Let's start with the target: a META domain-containing protein, a putative heat shock protein HslJ, from Campylobacter avium. Every structure and every binding effect described here was computed, not measured; the effects are plausible, but they remain predictions.

Target sequence: MLKKLTLCLFALLFITSCAKNTSELSSEKEKSVLATYELSVMKINNKSIKVPKGFEIILFDDNTLSYKGCNVGFGSYQKSDSEISVQISGLTRKMCEKNLMDLENTFVGAFRGEFKTQTSGKNISFINKNSNFFFNILEK

Starting binder: MSEELEYPLTVELGPDDDDYLQKVMKKAYKIAKKEYEELGYKGYIYFLFTIKRNGETKELRARVFKEDDIFEFYFD

Predicted starting complex, target first:
Amino acid sequence: MLKKLTLCLFALLFITSCAKNTSELSSEKEKSVLATYELSVMKINNKSIKVPKGFEIILFDDNTLSYKGCNVGFGSYQKSDSEISVQISGLTRKMCEKNLMDLENTFVGAFRGEFKTQTSGKNISFINKNSNFFFNILEK
Amino acid sequence: MSEELEYPLTVELGPDDDDYLQKVMKKAYKIAKKEYEELGYKGYIYFLFTIKRNGETKELRARVFKEDDIFEFYFD
Repeated sequence: MLKKLTLCLFALLFITSCAKNTSELSSEKEKSVLATYELSVMKINNKSIKVPKGFEIILFDDNTLSYKGCNVGFGSYQKSDSEISVQISGLTRKMCEKNLMDLENTFVGAFRGEFKTQTSGKNISFINKNSNFFFNILEK
Repeated sequence: MSEELEYPLTVELGPDDDDYLQKVMKKAYKIAKKEYEELGYKGYIYFLFTIKRNGETKELRARVFKEDDIFEFYFD
């Protein structure tokens, strides 16, 4: 009698775990844009690199990010008051003009890990030991 | 072992979906991540997407590979 009751309790715990996974899938339906940043300059190992218009990241309220430049990508971030950690997880690989591909490869290669953030007017910088990314803050 | 993985995926788009590449990539990413990180797969993974919108159907094929921590998508 008691052994049968114990097995029923274990089965209920498994059902609860499955339901949790389903809930996480449904939360992706309604994301809001928190910020859109256009990359204007990268400073990598003390070398400043100007970036043409069109390289953007979008931060969403579910801690996901989107990237758009020569290729498109997606990833995640975690932000506090003056710090952000970022990770690009997926990226298309299409042929672009060499200069744009080189800029994108440089950006994607260095845009990872933890940064301090500095906001001034319509600009925000992500700064760590080796890299400074300078963005224009775009509206909506 | 020498056979490469191939997954058919159907993706339905709403009338307002402009970012279909990211949507198809994110669906494929969930499968590819499991294959590379949980199951130890080392080769290329192929996705044949059937994209449906407004009664129309489009096929799109991508080859996927994990380079370090980035899943690279090569569309035909």

The starting design was a small protein that met the target with two main elements. Its first helix lay over target residues Val72 and Phe74, using Leu21, Met25, Lys26 and Tyr29. Gln22, on the same helix, hydrogen-bonded to Ser66 and to the backbone of Gly73. Its last strand ran beside a target strand, where the backbones of Phe71 and Phe73 hydrogen-bonded with Ser89, Leu91 and Arg93. Glu72 formed a salt bridge with target Arg93, Tyr74 also rested on Arg93, and Phe75 sat against Thr92. This was our first reference.

## K26S/F71R

The first variant changed one residue in each element. Lys26, on the helix, lay against target Phe74 with its positive charge uncomfortably near Lys31. Phe71, on the last strand, paired backbone to backbone with Ser89 and Leu91.

Our model suggested that K26S/F71R strongly hinders recognition of the target, so the reference stayed. The variant gave no pose reliable enough to read new contacts from. One possible reason is that arginine put a charge where a large apolar ring had been, though the pair was never separated.

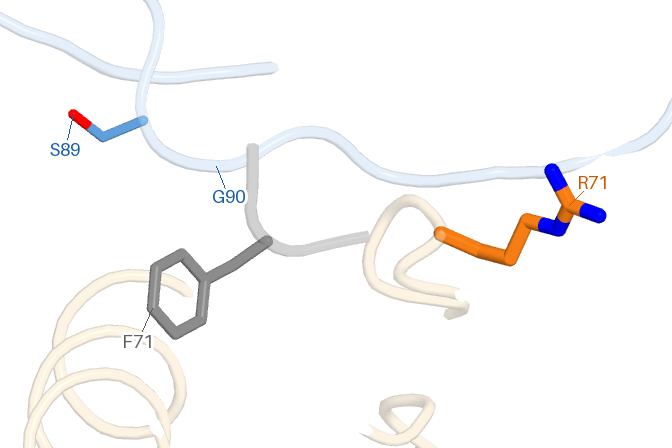
F71R, with the old side chain in gray, the new one in orange and target residues Ser89 and Gly90 in blue. Only one of the repeated predictions is pictured each time, with dashes for its possible hydrogen bonds; a bond that most other predictions lack is treated as absent in the text.

## I70H/F71L

Next came two neighbors on the last strand. Ile70 made only loose contact with target Ile88, Ser89, Leu91 and Val108, while Phe71 held its backbone pairing with Ser89 and Leu91.

Set against the reference, the I70H/F71L variant was predicted to be far inferior, and it was dropped. The binder shifted in its pose. His70 now rested on Ser89, and Leu71 kept the backbone hydrogen bonds, so the listed contacts don't explain so large a drop. The loss of apolar character at 70 and of an aromatic ring at 71 may both have mattered.

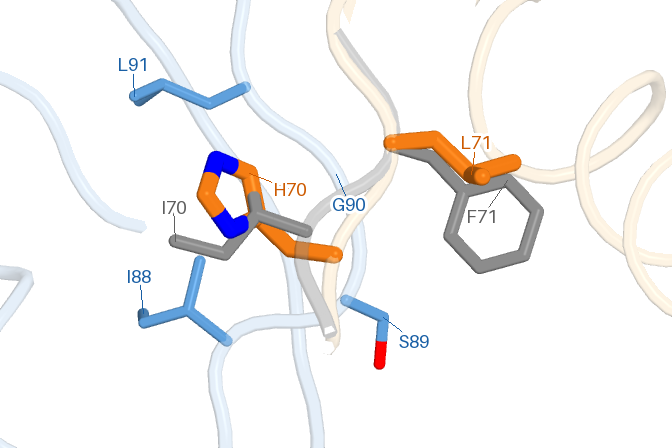
I70H and F71L beside target residues Ile88, Ser89, Gly90 and Leu91, with the old binder laid onto the new pose.

## V11L/F71Y/E72Y

Here Val11, on the first strand, had no steady contact with the target. Phe71 paired through its backbone as before, and Glu72 held its salt bridge with target Arg93.

For the mutant V11L/F71Y/E72Y, the predicted classification was affinity-neutral, and the reference stayed. The pose shifted somewhat. Tyr71 kept the backbone pairing, and Tyr72 gave up the salt bridge but lay against Leu91 and Arg93. That aromatic contact perhaps made up for the lost charge pair.

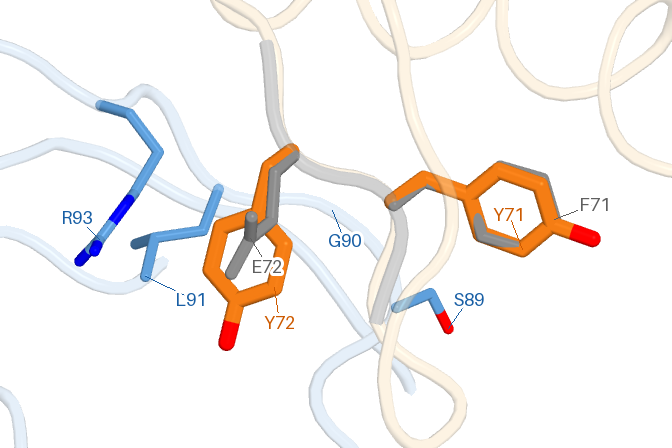
F71Y and E72Y beside target residues Ser89, Gly90, Leu91 and Arg93, with the old binder laid onto the new pose.

## D69M/F73I

Asp69 sat in the loop just before the last strand, brushing target Gln87, Ile88 and Ser89. Phe73, within the strand, made backbone hydrogen bonds with Leu91 and Arg93.

We scored D69M/F73I, and the verdict was a large predicted loss; the reference stayed. No trustworthy pose came back, so there were no new contacts to interpret. Losing the aromatic ring at 73 is one candidate cause, but D69M came with it.

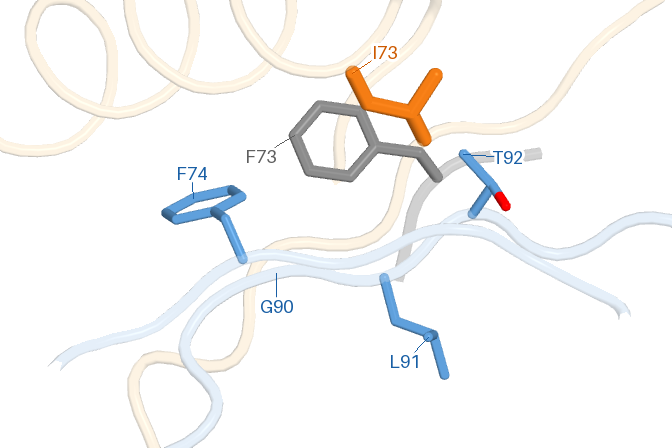
F73I, shown with target residues Phe74, Gly90, Leu91 and Thr92.

## Y29Q/F71T/E72Y

Tyr29, on the helix, lay on target Phe74 and Ser89. Phe71 had its backbone pairing, and Glu72 its salt bridge with Arg93.

All told, the Y29Q/F71T/E72Y variant was predicted to bind the target more weakly, so it was set aside. Gln29 still touched Phe74 and gained hydrogen bonds to Ser89, including one to its backbone. Thr71 kept its pairing, and Tyr72 reached Leu91 and Arg93. As the pose shifted, Phe73 came to rest on Phe74, but Gln22 lost Ser66 and Met25 lost Val72. The new hydrogen bonds may not have repaid the two aromatic rings given up at 29 and 71.

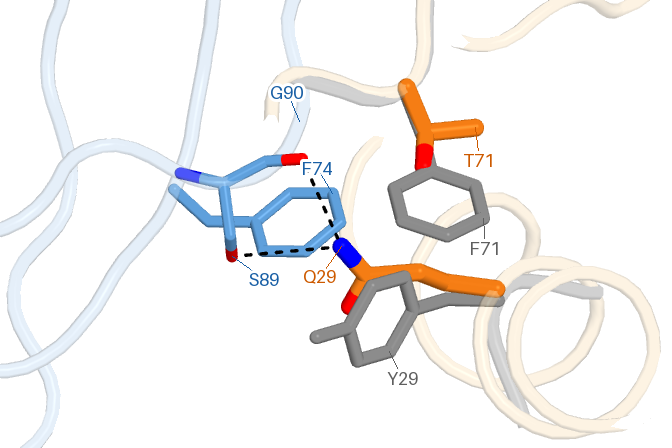
Y29Q and F71T beside target residues Phe74, Ser89 and Gly90, with the old binder laid onto the new pose.

## P8K/E72Y

Pro8, on the first strand, had no steady contact with the target. Glu72 was once more the partner of Arg93.

It was through P8K/E72Y that the binder was modified, and its predicted affinity for the target rose. This variant became the new reference. Lys8 still had no steady contact, while Tyr72 lay on Leu91 and Arg93; the pose shifted, and Gln22 lost its hydrogen bond to Ser66. Tyrosine's ring suits this mixed patch, but the same substitution had been neutral in other company, so we can't say which edit brought the gain.

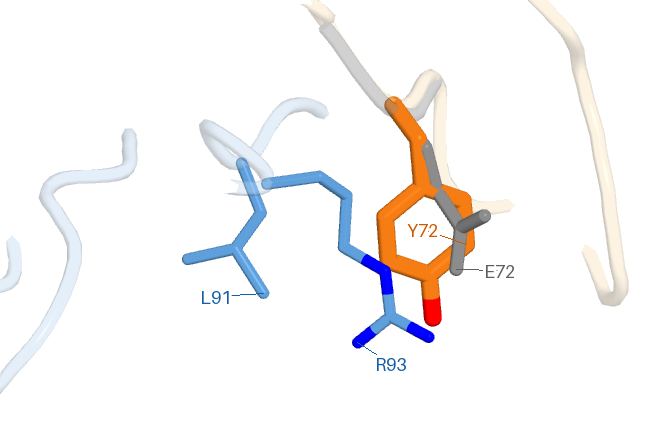
E72Y, shown with target residues Leu91 and Arg93.

## I70V/Y74H/F75L

This variant stayed on the last strand. In the new reference, Ile70 rested on target Gly90, Tyr74 on Arg93 and Phe75 on Thr92.

Our model suggested that I70V/Y74H/F75L hinders recognition of the target, and the reference was kept. Val70 still touched Gly90, but His74 and Leu75 hardly reached Arg93 and Thr92. All three new side chains were smaller, which probably thinned the contact along this edge.

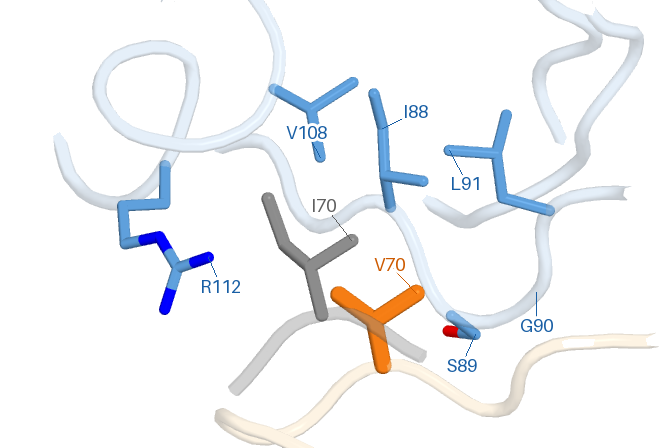
I70V, shown with target residues Ile88, Ser89, Gly90, Leu91, Val108 and Arg112.

## K26E/L60K/D68G

Lys26 still lay on target Phe74 with its charge near Lys31. Leu60, on the third strand, had no steady contact, and Asp68, in the loop before the last strand, only grazed Arg112.

Set against the reference, the K26E/L60K/D68G variant was predicted to be indistinguishable, so nothing was carried forward. Glu26 kept Phe74 and formed a salt bridge with Lys31. Asp69 gained one with Arg112, and Phe73 reached Phe74. On paper these contacts look better, and they don't explain why the prediction stayed level.

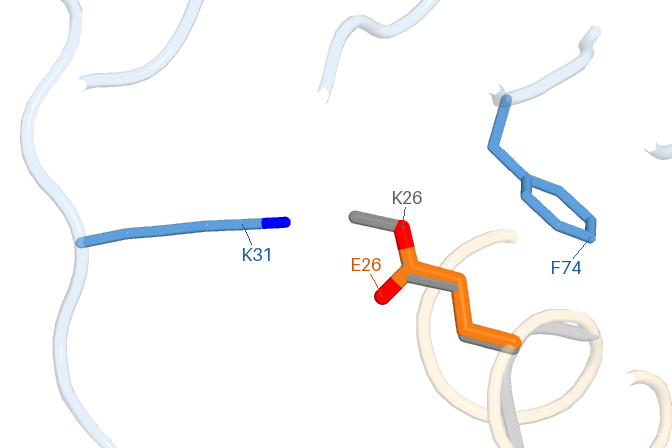
K26E beside target residues Lys31 and Phe74, with the old binder laid onto the new pose.

## K26E/R61K/F65L

The same helix substitution returned with different partners. Arg61 and Phe65, both on the third strand, had no steady contact with the target.

For the mutant K26E/R61K/F65L, the predicted classification was affinity-neutral, and the reference held. Glu26 lay on Phe74, this time without the salt bridge to Lys31. Gln22 exchanged its hydrogen bond to the Gly73 backbone for contact with Phe74. The two strand residues remained clear of the target, which fits a small effect.

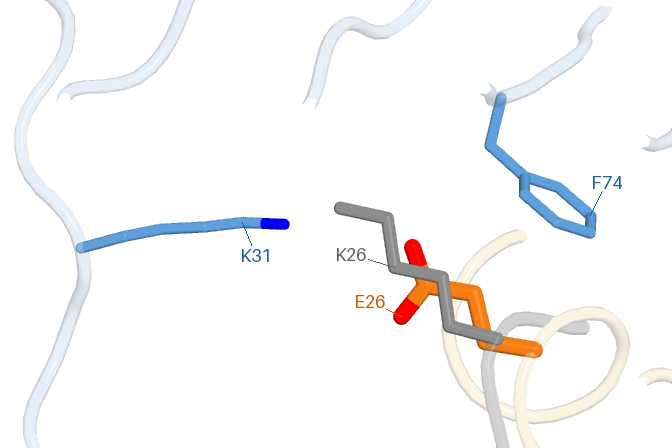
K26E, shown with target residues Lys31 and Phe74.

## K23H/D68S/D69S

Lys23, on the helix, lightly touched target Glu28. Asp68 grazed Arg112, and Asp69 brushed Gln87, Ile88 and Ser89.

We scored K23H/D68S/D69S, and the predicted verdict was neutral; the reference stayed. His23 lost its light touch, Ser68 kept its own, and Ser69 added a faint one with Arg112. These contacts were slight to begin with, so there was probably little to lose.

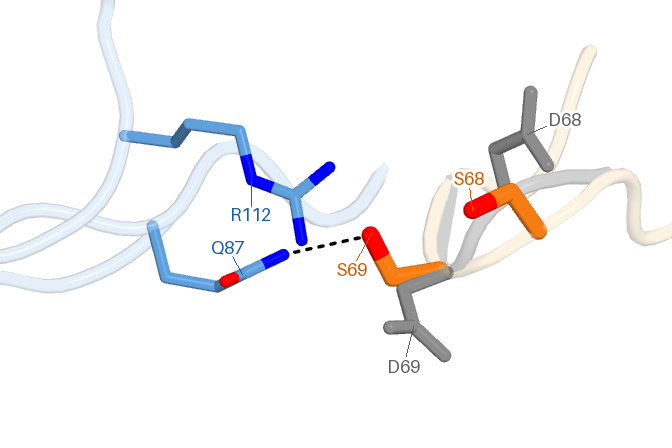
D68S and D69S, shown with target residues Gln87 and Arg112.

## K26P/Y29W/F73S

Lys26 lay on target Phe74, Tyr29 on Phe74 and Ser89, and Phe73 held its backbone hydrogen bonds with Leu91 and Arg93.

All told, the K26P/Y29W/F73S variant was predicted to bind the target much more weakly, and it was dropped. Trp29 spread over Gly73, Phe74, Gly90, Leu91 and Thr92, Pro26 still met Phe74, and Ser73 kept its backbone bonds. But Gln22 lost the Gly73 backbone, and Met25 lost Phe74. Serine is small and polar where a large ring had been, which may have hurt, although the three edits can't be separated.

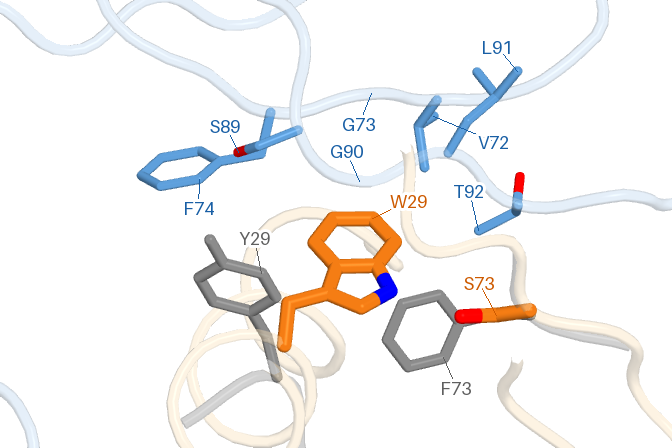
Y29W and F73S, shown with target residues Val72, Gly73, Phe74, Ser89, Gly90, Leu91 and Thr92.

## Q22I/K26E/F73Y

Gln22 hydrogen-bonded to the backbone of target Gly73. Lys26 lay on Phe74 near Lys31, and Phe73 was paired through its backbone with Leu91 and Arg93.

It was through Q22I/K26E/F73Y that the binder was modified, and its predicted affinity for the target rose. This became the new reference. Ile22 sat loosely near Ser66, Val72, Gly73 and Phe74, and Glu26 paired with Lys31 while keeping Phe74. Tyr73 kept its backbone bonds and lay on Phe74 and Gly90. Met25 also reached Leu91, though Asp17 came near the like-charged Glu30. Since K26E had been neutral in two other sets, the added apolar and aromatic contact at 22 and 73 may matter more, but no variant isolated it.

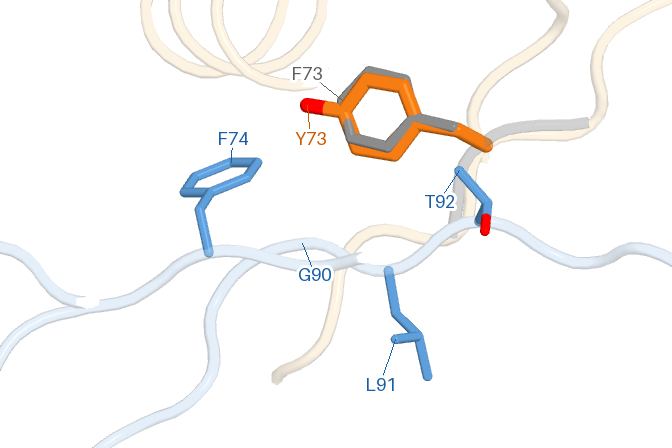
F73Y beside target residues Phe74, Gly90, Leu91 and Thr92, with the old binder laid onto the new pose.

## M1N/L39K/F71Y

Met1, at the start of the chain, and Leu39, on the helix, had no steady contact with the target. Phe71 kept its backbone pairing with Ser89 and Leu91.

Our model suggested that M1N/L39K/F71Y does not affect recognition of the target, so the reference stayed. Asn1 touched nothing steadily, Lys39 came near the like-charged Lys20, and Tyr71 held the same pairing. Tyrosine kept the aromatic ring at 71, which may be why it was tolerated.

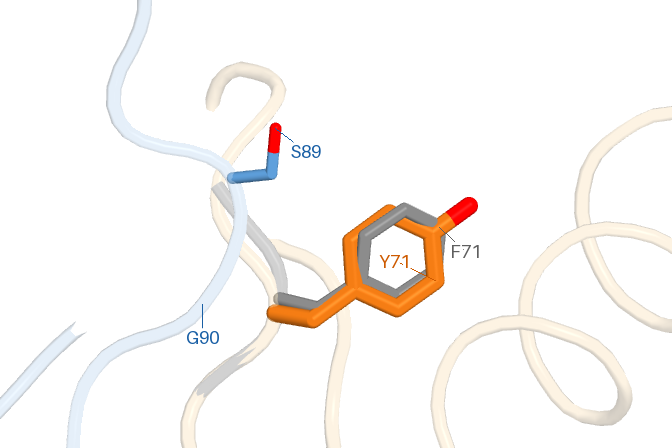
F71Y, shown with target residues Ser89 and Gly90.

## E3L/L5H

Glu3 and Leu5 sat in the loop that leads into the first strand, neither in steady contact with the target.

Set against the reference, the E3L/L5H variant was predicted to be indistinguishable, and the reference stayed. The new residues made no steady contact either. Asp17 moved out of its awkward closeness to Glu30, with no visible benefit. The edits lay off the interface, which probably explains the result.

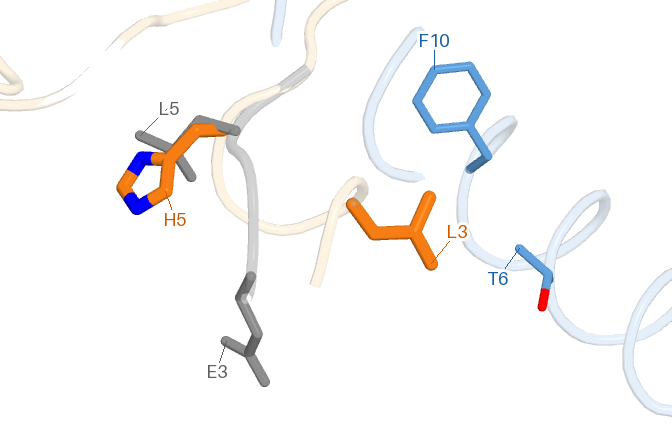
E3L and L5H, shown with target residues Thr6 and Phe10 and the old binder laid onto the new pose.

## A62V/F71Y/Y73F

Ala62, on the third strand, had no steady contact. Phe71 was paired with Ser89 and Leu91, and Tyr73 lay on target Phe74 and Gly90 as well as pairing through its backbone.

For the mutant A62V/F71Y/Y73F, the predicted classification was affinity-reducing, and the reference held. Phe73 kept every listed contact of the tyrosine, and Tyr71 kept its pairing. The pose shifted, and Ile70 lost Gly90. F71Y had been neutral in earlier sets, so the lost hydroxyl at 73 is a suspect, but so is A62V.

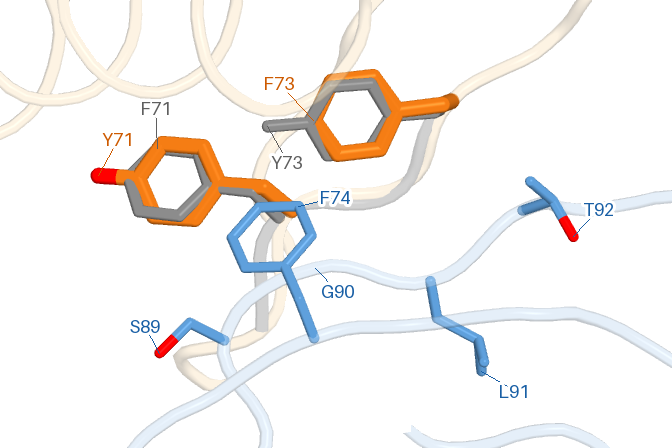
F71Y and Y73F, shown with target residues Phe74, Ser89, Gly90, Leu91 and Thr92.

## L21Y/I22T

Leu21, on the helix, rested on target Val72. Ile22 beside it sat loosely near Ser66, Val72, Gly73 and Phe74.

We scored L21Y/I22T, and the verdict was a predicted loss, so the reference was kept. The pose shifted, and neither Tyr21 nor Thr22 held a steady contact. Asp17 also moved away from Glu30. Both new side chains were more polar, which probably suited the apolar Val72 less well.

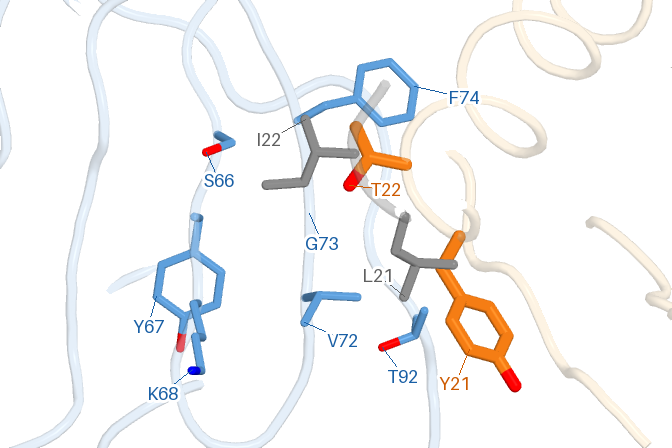
L21Y and I22T, shown with target residues Ser66, Tyr67, Lys68, Val72, Gly73, Phe74 and Thr92.

## D19G/Y29S

Asp19, in the loop before the helix, formed a salt bridge with target Lys68. Tyr29 lay on Phe74 and Ser89.

All told, the D19G/Y29S variant was predicted to bind the target more weakly, and the reference stayed. Gly19 had no side chain to offer Lys68, and Ser29 reached only Phe74. Met25 gained Val72, but Tyr73 lost Phe74 and Gly90. A charge pair and an aromatic ring went together, so their shares can't be told apart.

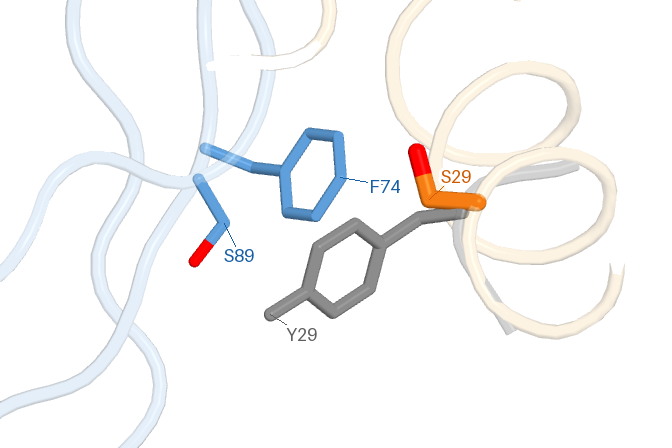
Y29S, shown with target residues Phe74 and Ser89.

## The design we ended with

The overall best was the last reference: the starting design carrying P8K/E72Y and Q22I/K26E/F73Y. It was predicted to bind better than the start.

Final binder: MSEELEYKLTVELGPDDDDYLIKVMEKAYKIAKKEYEELGYKGYIYFLFTIKRNGETKELRARVFKEDDIFYYYFD

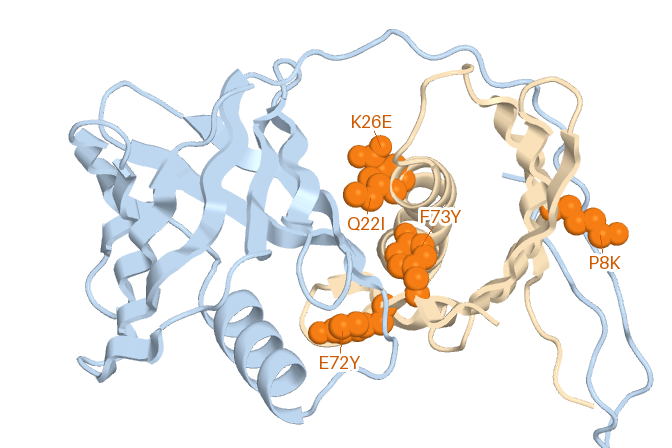
The whole final complex, with the target in pale blue, the binder in pale orange and the side chains that differ from the start as orange spheres.

## What this target wants from a binder

The predictions favor a helix and an edge strand working together. On the helix, position 21 wants an apolar side chain for target Val72, and 22 seems to prefer one too. Met25 adds apolar contact with Phe74, Leu91 and Thr92. Position 29 favors tyrosine: glutamine, serine and tryptophan all came in losing sets, even when they made new contacts. Glutamate at 26 suits nearby Lys31, though alone it may add little. Asp19 is worth keeping opposite Lys68.

On the strand, 71 wants an aromatic ring, and phenylalanine and tyrosine seem interchangeable. Position 73 also wants a ring, perhaps tyrosine best. Ile70 is best left alone, as are Tyr74 and Phe75. Tyrosine at 72 is at least as good as glutamate against Leu91 and Arg93.

What to avoid is small, polar or charged replacements at the buried-looking strand positions 70, 71 and 73, even where the backbone pairing survives. Most of these lessons come from edits made together, so they are leads to test one at a time. The same holds for the sites away from the target, where changes mostly made no predicted difference.